The target is the copper homeostasis protein cutC homolog from Fusarium.

Target sequence: MAPPSNDKFPKPIPLEVSVYGTINAIQASKYGAKRLLLSHKGSQSDGGLTPTVQELRGLVKNVFIPVNCTIRPRAAPMPGFGEQQDYIYTNQEFAQMCDAIRELKDAGFMNPIRGDSFVFGCLRRNDNRSVQDRNKIVVDRAYCRHLIEIAKPYPCTFNRAFDYFFDTGDWKDALHQINMLGFKGVMTGGGHGYFNTHVDRLVQVCERLDEMQLVIAGGVGCREVRKLREKTHNVKVHTIWINAECLRPEDHNDPETVDVNGVMGLVDQLGLDAED

Starting minibinder: DDDDEAVREVLSLLIQMLEWARRRGVSIESIFNMAIAKFMASANPKQKKLLRAAQKFMKTGDGDDLDEIAEENPEAAGSIEDLKELLREARRK

Folding the sequences together gives this model.
């Protein structure tokens, strides 16, 4: 059986917007985002932290697209200084993540049928005795498995902690582990830096996906996104999402304000209609 | 090899530091200079070649030395382009 001939043309790629707080979430939704990644207002410079129940409550009558909640207890530390490593959490921070998922679920403002989810990632240092250097970073399977269980029935997406695995060359093993743990998506830019320099890596990720969504982040340019889509023409459209922040901090008073023109421009460039 | 991997490791960490600076609203150039000073103190010869090439790019905009490293270490090429873009942003201020 052959697909219809128009299935071979590039299809619209859905847009997820990373938003900080209730008002920005409503604005992004109003102007064409198809999904939100919600983080706490004021936390953009920290890398996006867990939103509050009140921020989630504020969306109930105003947002009708999926709302994905960031679960992140600690600001991203300065890399290469001090002992803290981003995404490597203490038992207390892990407990905070568990509590956050329970609190957001129990509040009753999330909807698994709408497609709401949780977004997080946990890493740890490898303590394998066969390795002389024990600094290798790996997926923390125990923490991730536990958080996924707590999150049920909501699906989970592994966050940009995944980008570290392109630096080590271990991304294939990491992708396999994330899939086996039960994550339903992975967020990556193909490594640290800008998305447009990593398109070939992202094509390889797409070729290895089974059921997981790929959420592409990291300074997305629409031309490069369409180029990726053309190289992955056999991938179902709902398997690839674009994440963007759509921020224009030209307003010095609130750098987290959503650039509505930025959202609409991406909607147009990704081939999304204003109509559903 | 081990030397090529060591270059990629320093490159990755440098990129992460500059991305952190950008997100925080801290001067990319200031963090770059601090990172170079830190890494140069313990760098092997190939790592020093990378760091000097990055300094030249930051100072002059001339990327020929970075491009040479990317040709010699193709697995680092994408990350070298990422570094160049971050430094271009810093140069535009």
């Amino acid at each position: 059986m052959a697909p219809p001939s128009n299935d071979k043309f590039p299809k619209p790629i859905p847009l997820e917007v990373s938003v900080y707080g209730t008002i920005n979430a409503i604005q992004a939704s109003k102007y064409g985002a198809k999904r939100l990644l919600l983080s706490h207002k004021g936390s953009q410079s920290d890398g996006g932290l867990t939103p509050t129940v009140q921020e989630l409550r504020g969306l109930v009558k105003n947002v009708f697209i999926p709302v994905n909640c960031t679960i992140r207890p600690r600001a991203a530390p300065m890399p290469g200084f001090g002992e803290q490593q981003d995404y490597i959490y203490t038992n207390q921070e892990f407990a905070q993540m568990c509590d956050a998922i329970r609190e957001l679920k129990d509040a009753g403002f999330m909807n698994p049928i709408r497609g709401d989810s949780f977004v997080f990632g946990c890493l740890r240092r490898n303590d394998n005795r066969s390795v002389q250097d024990r600094n290798k970073i790996v997926v923390d399977r125990a923490y991730c498995r536990h958080l996924i269980e707590i999150a049920k029935p909501y699906p989970c997406t592994f966050n940009r902690a995944f980008d570290y695995f392109f630096d080590t060359g271990d991304w294939k093993d990491a992708l396999h582990q994330i899939n086996m743990l039960g994550f339903k998506g992975v967020m990556t830019g193909g490594g640290h830096g800008y998305f447009n320099t990593h398109v070939d890596r992202l094509v390889q990720v797409c070729e290895r996906l089974d059921e997981m969504q790929l959420v592409i982040a990291g300074g997305v340019g629409c031309r490069e996104v369409r180029k990726l889509r053309e190289k992955t023409h056999n991938v179902k459209v709902h398997t690839i999402w674009i994440n963007a922040e759509c921020l224009r901090p030209e307003d010095h008073n609130d750098p987290e304000t959503v650039d509505v023109n930025g959202v609409m421009g991406l909607v147009d460039q990704l081939g999304l209609d204003a109509e559903d | 090899d081990d030397d090529d991997e060591a270059v990629r490791e320093v490159l990755s960490l440098l990129i992460q530091m500059l991305e952190w600076a950008r997100r925080r609203g801290v001067s990319i150039e200031s963090i770059f200079n601090m990172a170079i000073a830190k890494f140069m103190a313990s760098a092997n010869p190939k790592q020093k070649k990378l760091l000097r090439a990055a300094q030249k790019f930051m100072k002059t905009g001339d990327g020929d030395d970075l491009d040479e490293i990317a040709e010699e270490n193709p697995e680092a090429a994408g990350s070298i382009e990422d570094l160049k873009e971050l430094l271009r942003e810093a140069r535009r201020k």

Every structure and verdict here reflects a computer model's view of the interface, and none is a laboratory measurement.

Round 1 makes R24H and D82H. The binder's Arg24, in helix 1, forms a salt bridge with target Asp46 and hydrogen bonds to the Ser45 and Ala76 backbones. Its Asp82, in helix 5, hydrogen-bonds to target Tyr194, Thr197 and His198. The pair is predicted to be very harmful. The model cannot place this binder reliably, so neither edit can be singled out, though a short, mostly neutral histidine would struggle to replace arginine's salt bridge.

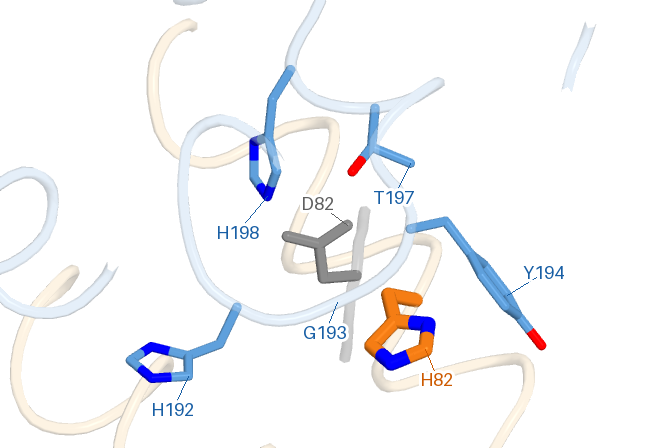
D82H beside the target's His192 to Tyr194, Thr197 and His198, with the old side chain gray, the new one orange and target residues blue. Dashes in these pictures mark polar contacts in a single prediction; some don't hold up in repeat predictions, and the text doesn't count them.

Round 2 tries E19D and K38E. Binder Glu19, in helix 1, touches target His192 and hydrogen-bonds to the Gly193 backbone, while Lys38, in helix 2, bonds to the target's Gly80 backbone and touches Phe81. The result is a predicted loss. Asp19 keeps the old contacts, but Glu38 has no stable partner, probably because a carboxylate cannot donate a hydrogen bond to a backbone carbonyl. Binder Ser12 and Arg22 also lose hydrogen bonds.

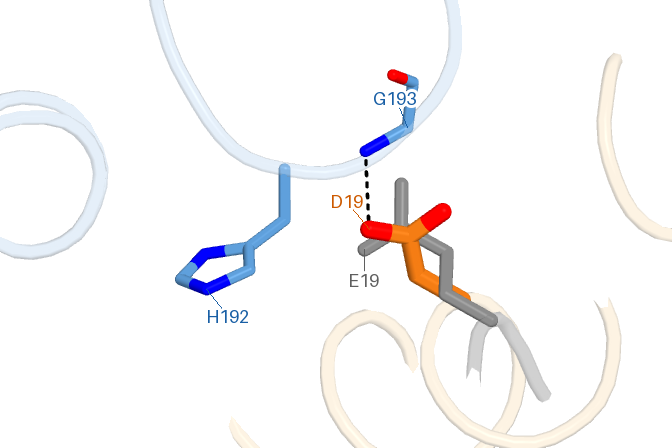
E19D with target His192 and Gly193.

Round 3 combines Q16Y, R23H and D82N, the last again replacing the bonding aspartate. In helix 1, Gln16 touches target Pro79 and His192 and bonds to Tyr164, while Arg23 bonds to the target's Gln44 backbone and pairs with Glu245. This set is predicted to be harmful. Tyr16 loses Tyr164, Asn82 makes no hydrogen bonds here, and His23 only grazes its neighbors, plausibly lacking arginine's reach and charge.

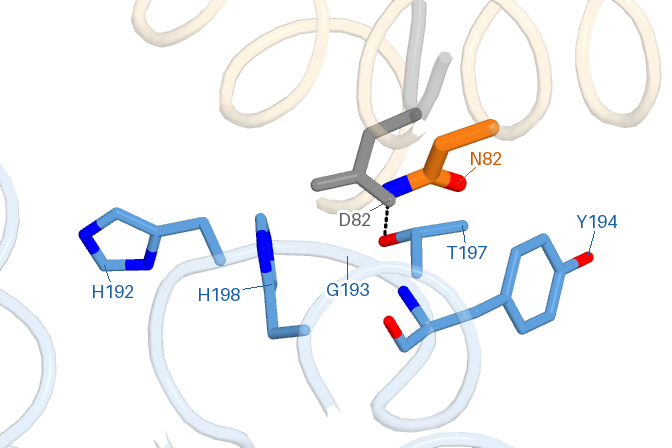
D82N among target His192, Gly193, Tyr194, Thr197 and His198.

Round 4 brings Q16F, R24L and D82N, altering the binder's hydrogen-bond partners for target Tyr164, Asp46 and Thr197, respectively. A large predicted loss follows, with no dependable placement of the binder. Blame is uncertain, but phenylalanine and leucine would leave polar target groups without their partners.

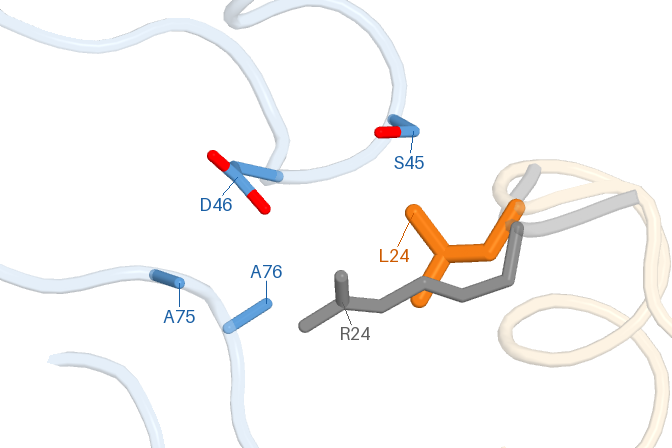
R24L laid onto the working design's pose, near target Ser45, Asp46, Ala75 and Ala76.

Round 5 tests I15D, E19A and E89Q. Binder Ile15, in helix 1, joins Glu19 against target His192, and Glu89, in helix 5, brushes target Tyr194. The prediction is a loss. Gln89 keeps its faint contact, but neither Asp15 nor Ala19 holds on to the target. Alanine has no polar side chain to bond with Gly193, which may explain the cost.

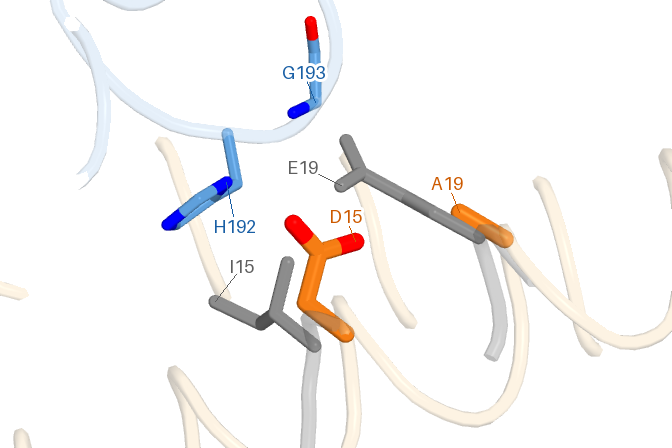
I15D and E19A opposite target His192 and Gly193.

Round 6 repeats I15D alongside D82Y and E89I, changing the binder's contacts with target His192, the Gly193 to His198 loop and the edge of Tyr194. Together they are predicted to be harmless, though without benefit, so the working design stays. Asp15 and Ile89 make no lasting contact, and Tyr82 lies against Gly193 and Tyr194. Its ring may make up for the lost hydrogen bonds. Since I15D is tolerated here, E19A becomes the likelier culprit in round 5.

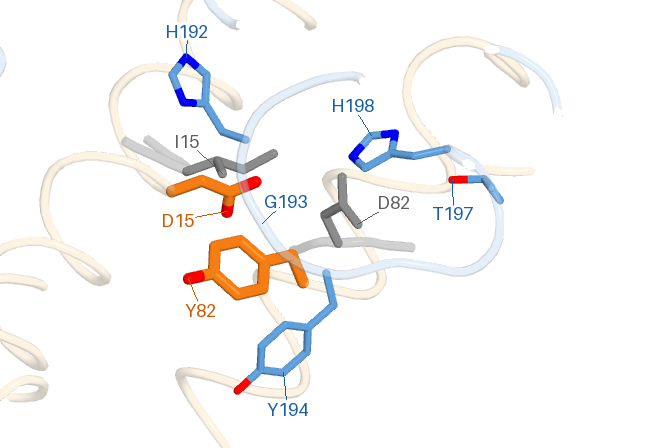
D82Y and I15D with target His192, Gly193, Tyr194, Thr197 and His198.

Round 7 makes R22M and R23H in helix 1. Arg22 rests against and hydrogen-bonds to target Tyr194, while Arg23 holds target Gln44 and Glu245. Replacing both is predicted to be harmful. Met22 and His23 only skim the surface, suggesting that these sites favor long side chains tipped with hydrogen-bond donors.

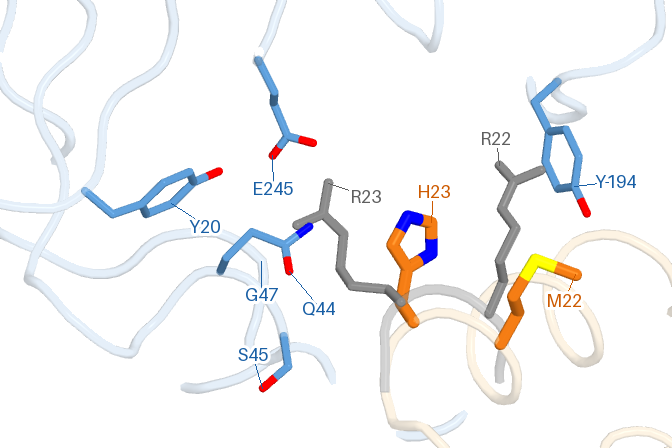
R23H and R22M with target Tyr20, Gln44, Ser45, Gly47, Tyr194 and Glu245.

Round 8 pairs D82N with E85Q in helix 5, where Asp82 bonds to the target loop around Thr197 and Glu85 leans on target Tyr194. This yields a predicted gain, and the variant becomes the working design. Asn82 bonds to Thr197 and the backbones of His192 and Tyr194, Gln85 stays against Tyr194, and binder Glu19 gains a salt bridge to target Arg160. An amide both donates and accepts hydrogen bonds, which may suit exposed backbone, though the credit belongs to the pair. The losses in rounds 3 and 4 now seem attributable to the edits accompanying D82N.

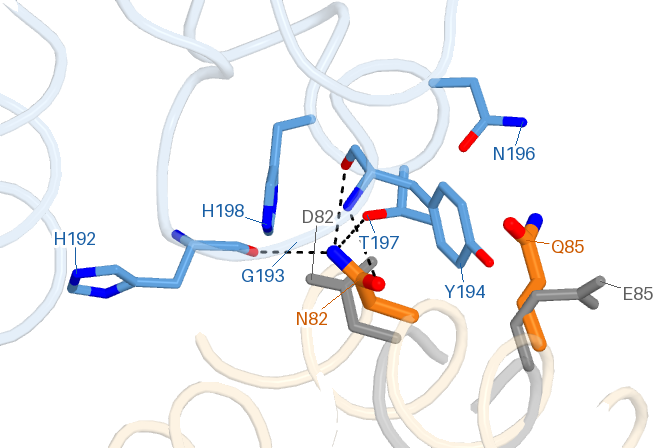
D82N and E85Q beside target His192 to Tyr194 and Asn196 to His198.

Round 9 introduces S12Q, E19R and S79M. Binder Ser12, in helix 1, bonds to target Asp167, Glu19 now pairs with target Arg160, and Ser79, in helix 5, grazes target His198 and Arg201. The trio is predicted to be severely harmful. No trustworthy complex emerges, but repulsion between Arg19 and Arg160 is a reasonable suspect, as is crowding by the other two larger side chains.

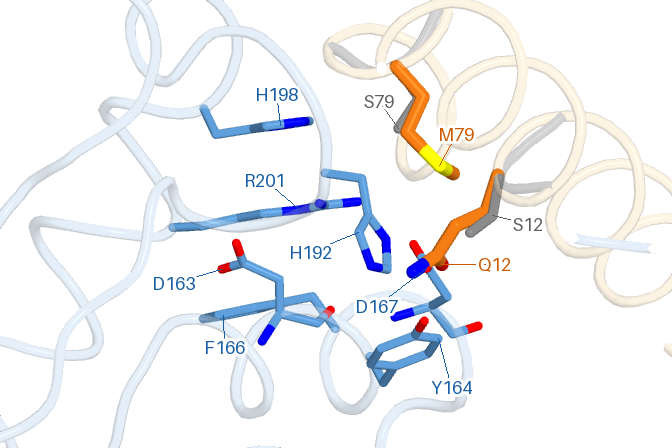
S12Q and S79M laid onto the working design's pose, with target residues including Asp167, His198 and Arg201.

Round 10 applies I15V, F39Y and G78H. Binder Ile15 touches target His192, Phe39 in helix 2 has no regular contact, and Gly78 in helix 5 bonds through its backbone to target Thr197. The predicted loss is large. Val15 leaves His192, Tyr39 brushes target Gly80, His78 still bonds to Thr197, and binder Leu13 slips off target Pro79 and Gly80. These modest shifts hardly explain the drop, although a histidine may crowd a spot suited to glycine.

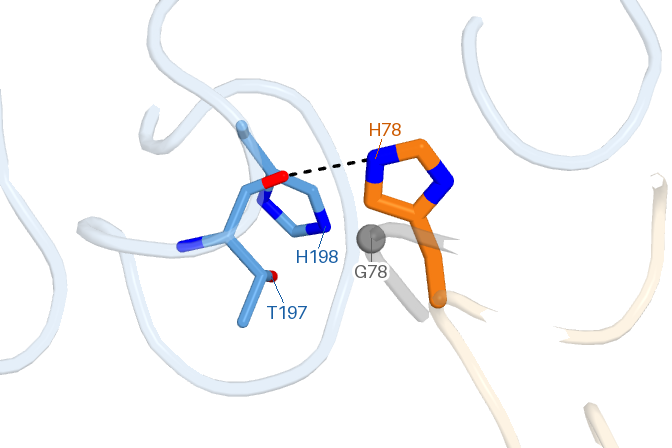
G78H next to target Thr197 and His198.

Round 11 combines R22K, F39Y and L86F. Arg22 and helix 5's Leu86 both touch target Tyr194, while Phe39 stays clear of the target. These edits are predicted to be helpful, and all three enter the working design. Lys22 preserves the hydrogen bond, and Phe86 covers target Gly193 as well as Tyr194. The broader aromatic surface may drive the gain, but no variant isolates it. Tyr39 again brushes Gly80 and Leu13 again loses its contacts, so neither likely explains round 10.

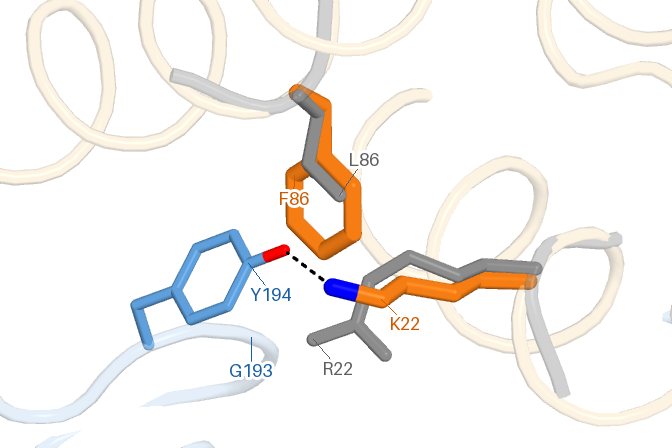
L86F and R22K around target Gly193 and Tyr194.

Round 12 tries Q16R, R23Y and A35G. Gln16 touches target Pro79 and His192, Arg23 now engages target Tyr20 along with Gln44 and Glu245, and Ala35, in helix 2, has no persistent target contact. The model predicts a heavy loss. Arg16 adds a hydrogen bond to target Tyr164, and Gly35 remains out of contact. Tyr23 gives up the salt bridge and both hydrogen bonds, probably outweighing anything Arg16 adds.

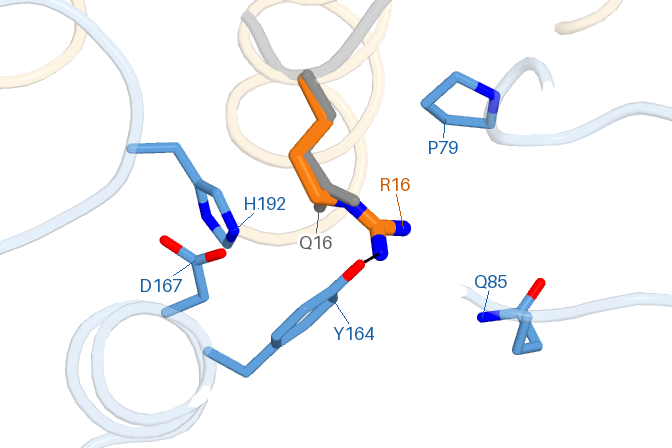
Q16R with target Pro79, Gln85, Tyr164, Asp167 and His192.

Round 13 makes Q16R and R23Y alone, replacing the same contacts around target Pro79 and Glu245. This is predicted to be harmful too, though less so. The new side chains behave much as before, so the extra damage in round 12 points to A35G. Glycine may destabilize helix 2, weakening the binder's fold without touching the target.

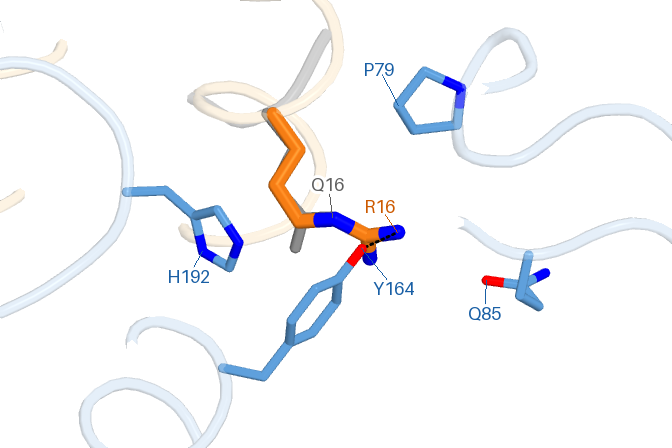
Q16R with target Pro79, Gln85, Tyr164 and His192.

Round 14 makes R24Y, I31F and E89K. Arg24 pairs with target Asp46, Ile31 in helix 2 brushes target Met78, and Glu89 now bonds to target Tyr194. The outcome is a large predicted loss, and the binder's position becomes uncertain. Every replacement of Arg24 ends this way, which implicates its salt bridge, although each comes with other edits.

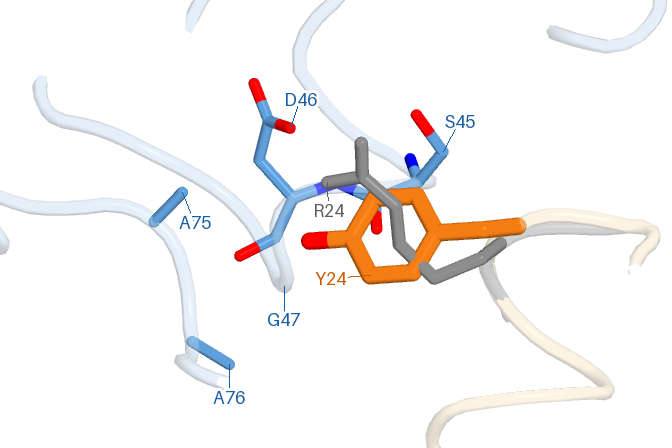
R24Y laid onto the working design's pose, near target Ser45, Asp46, Gly47, Ala75 and Ala76.

The best design is the one from round 11, carrying R22K, F39Y, D82N, E85Q and L86F. It is predicted to be far better than the start, with a confidently modelled interface.

Final sequence: DDDDEAVREVLSLLIQMLEWAKRRGVSIESIFNMAIAKYMASANPKQKKLLRAAQKFMKTGDGDDLDEIAEENPEAAGSIENLKQFLREARRK

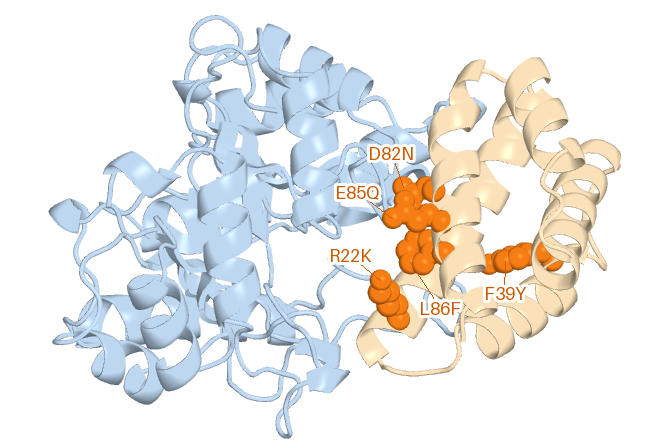
The final complex, with the target pale blue, the binder pale orange and side chains that differ from the start as orange spheres.

For this target, the predictions favor an interface carried mainly by binder helices 1 and 5. They favor arginines at 23 and 24 facing target Glu245 and Asp46, glutamate at 19 facing Arg160, and long hydrogen-bond donors at 22 and 38. Around the target's His192 to Thr197 loop, they favor amides at 82 and 85 and an aromatic ring at 86. Binder Trp20, never edited, covers target Ala76 to Pro79, while Ser12 and Gln16 hold the neighboring surface.

The predictions argue against replacing either arginine, reversing the charge at 19 or 38, or putting glycine at 35, and more tentatively against bulk at 12, 78 and 79. Because edits come in groups, most of these preferences remain inferences.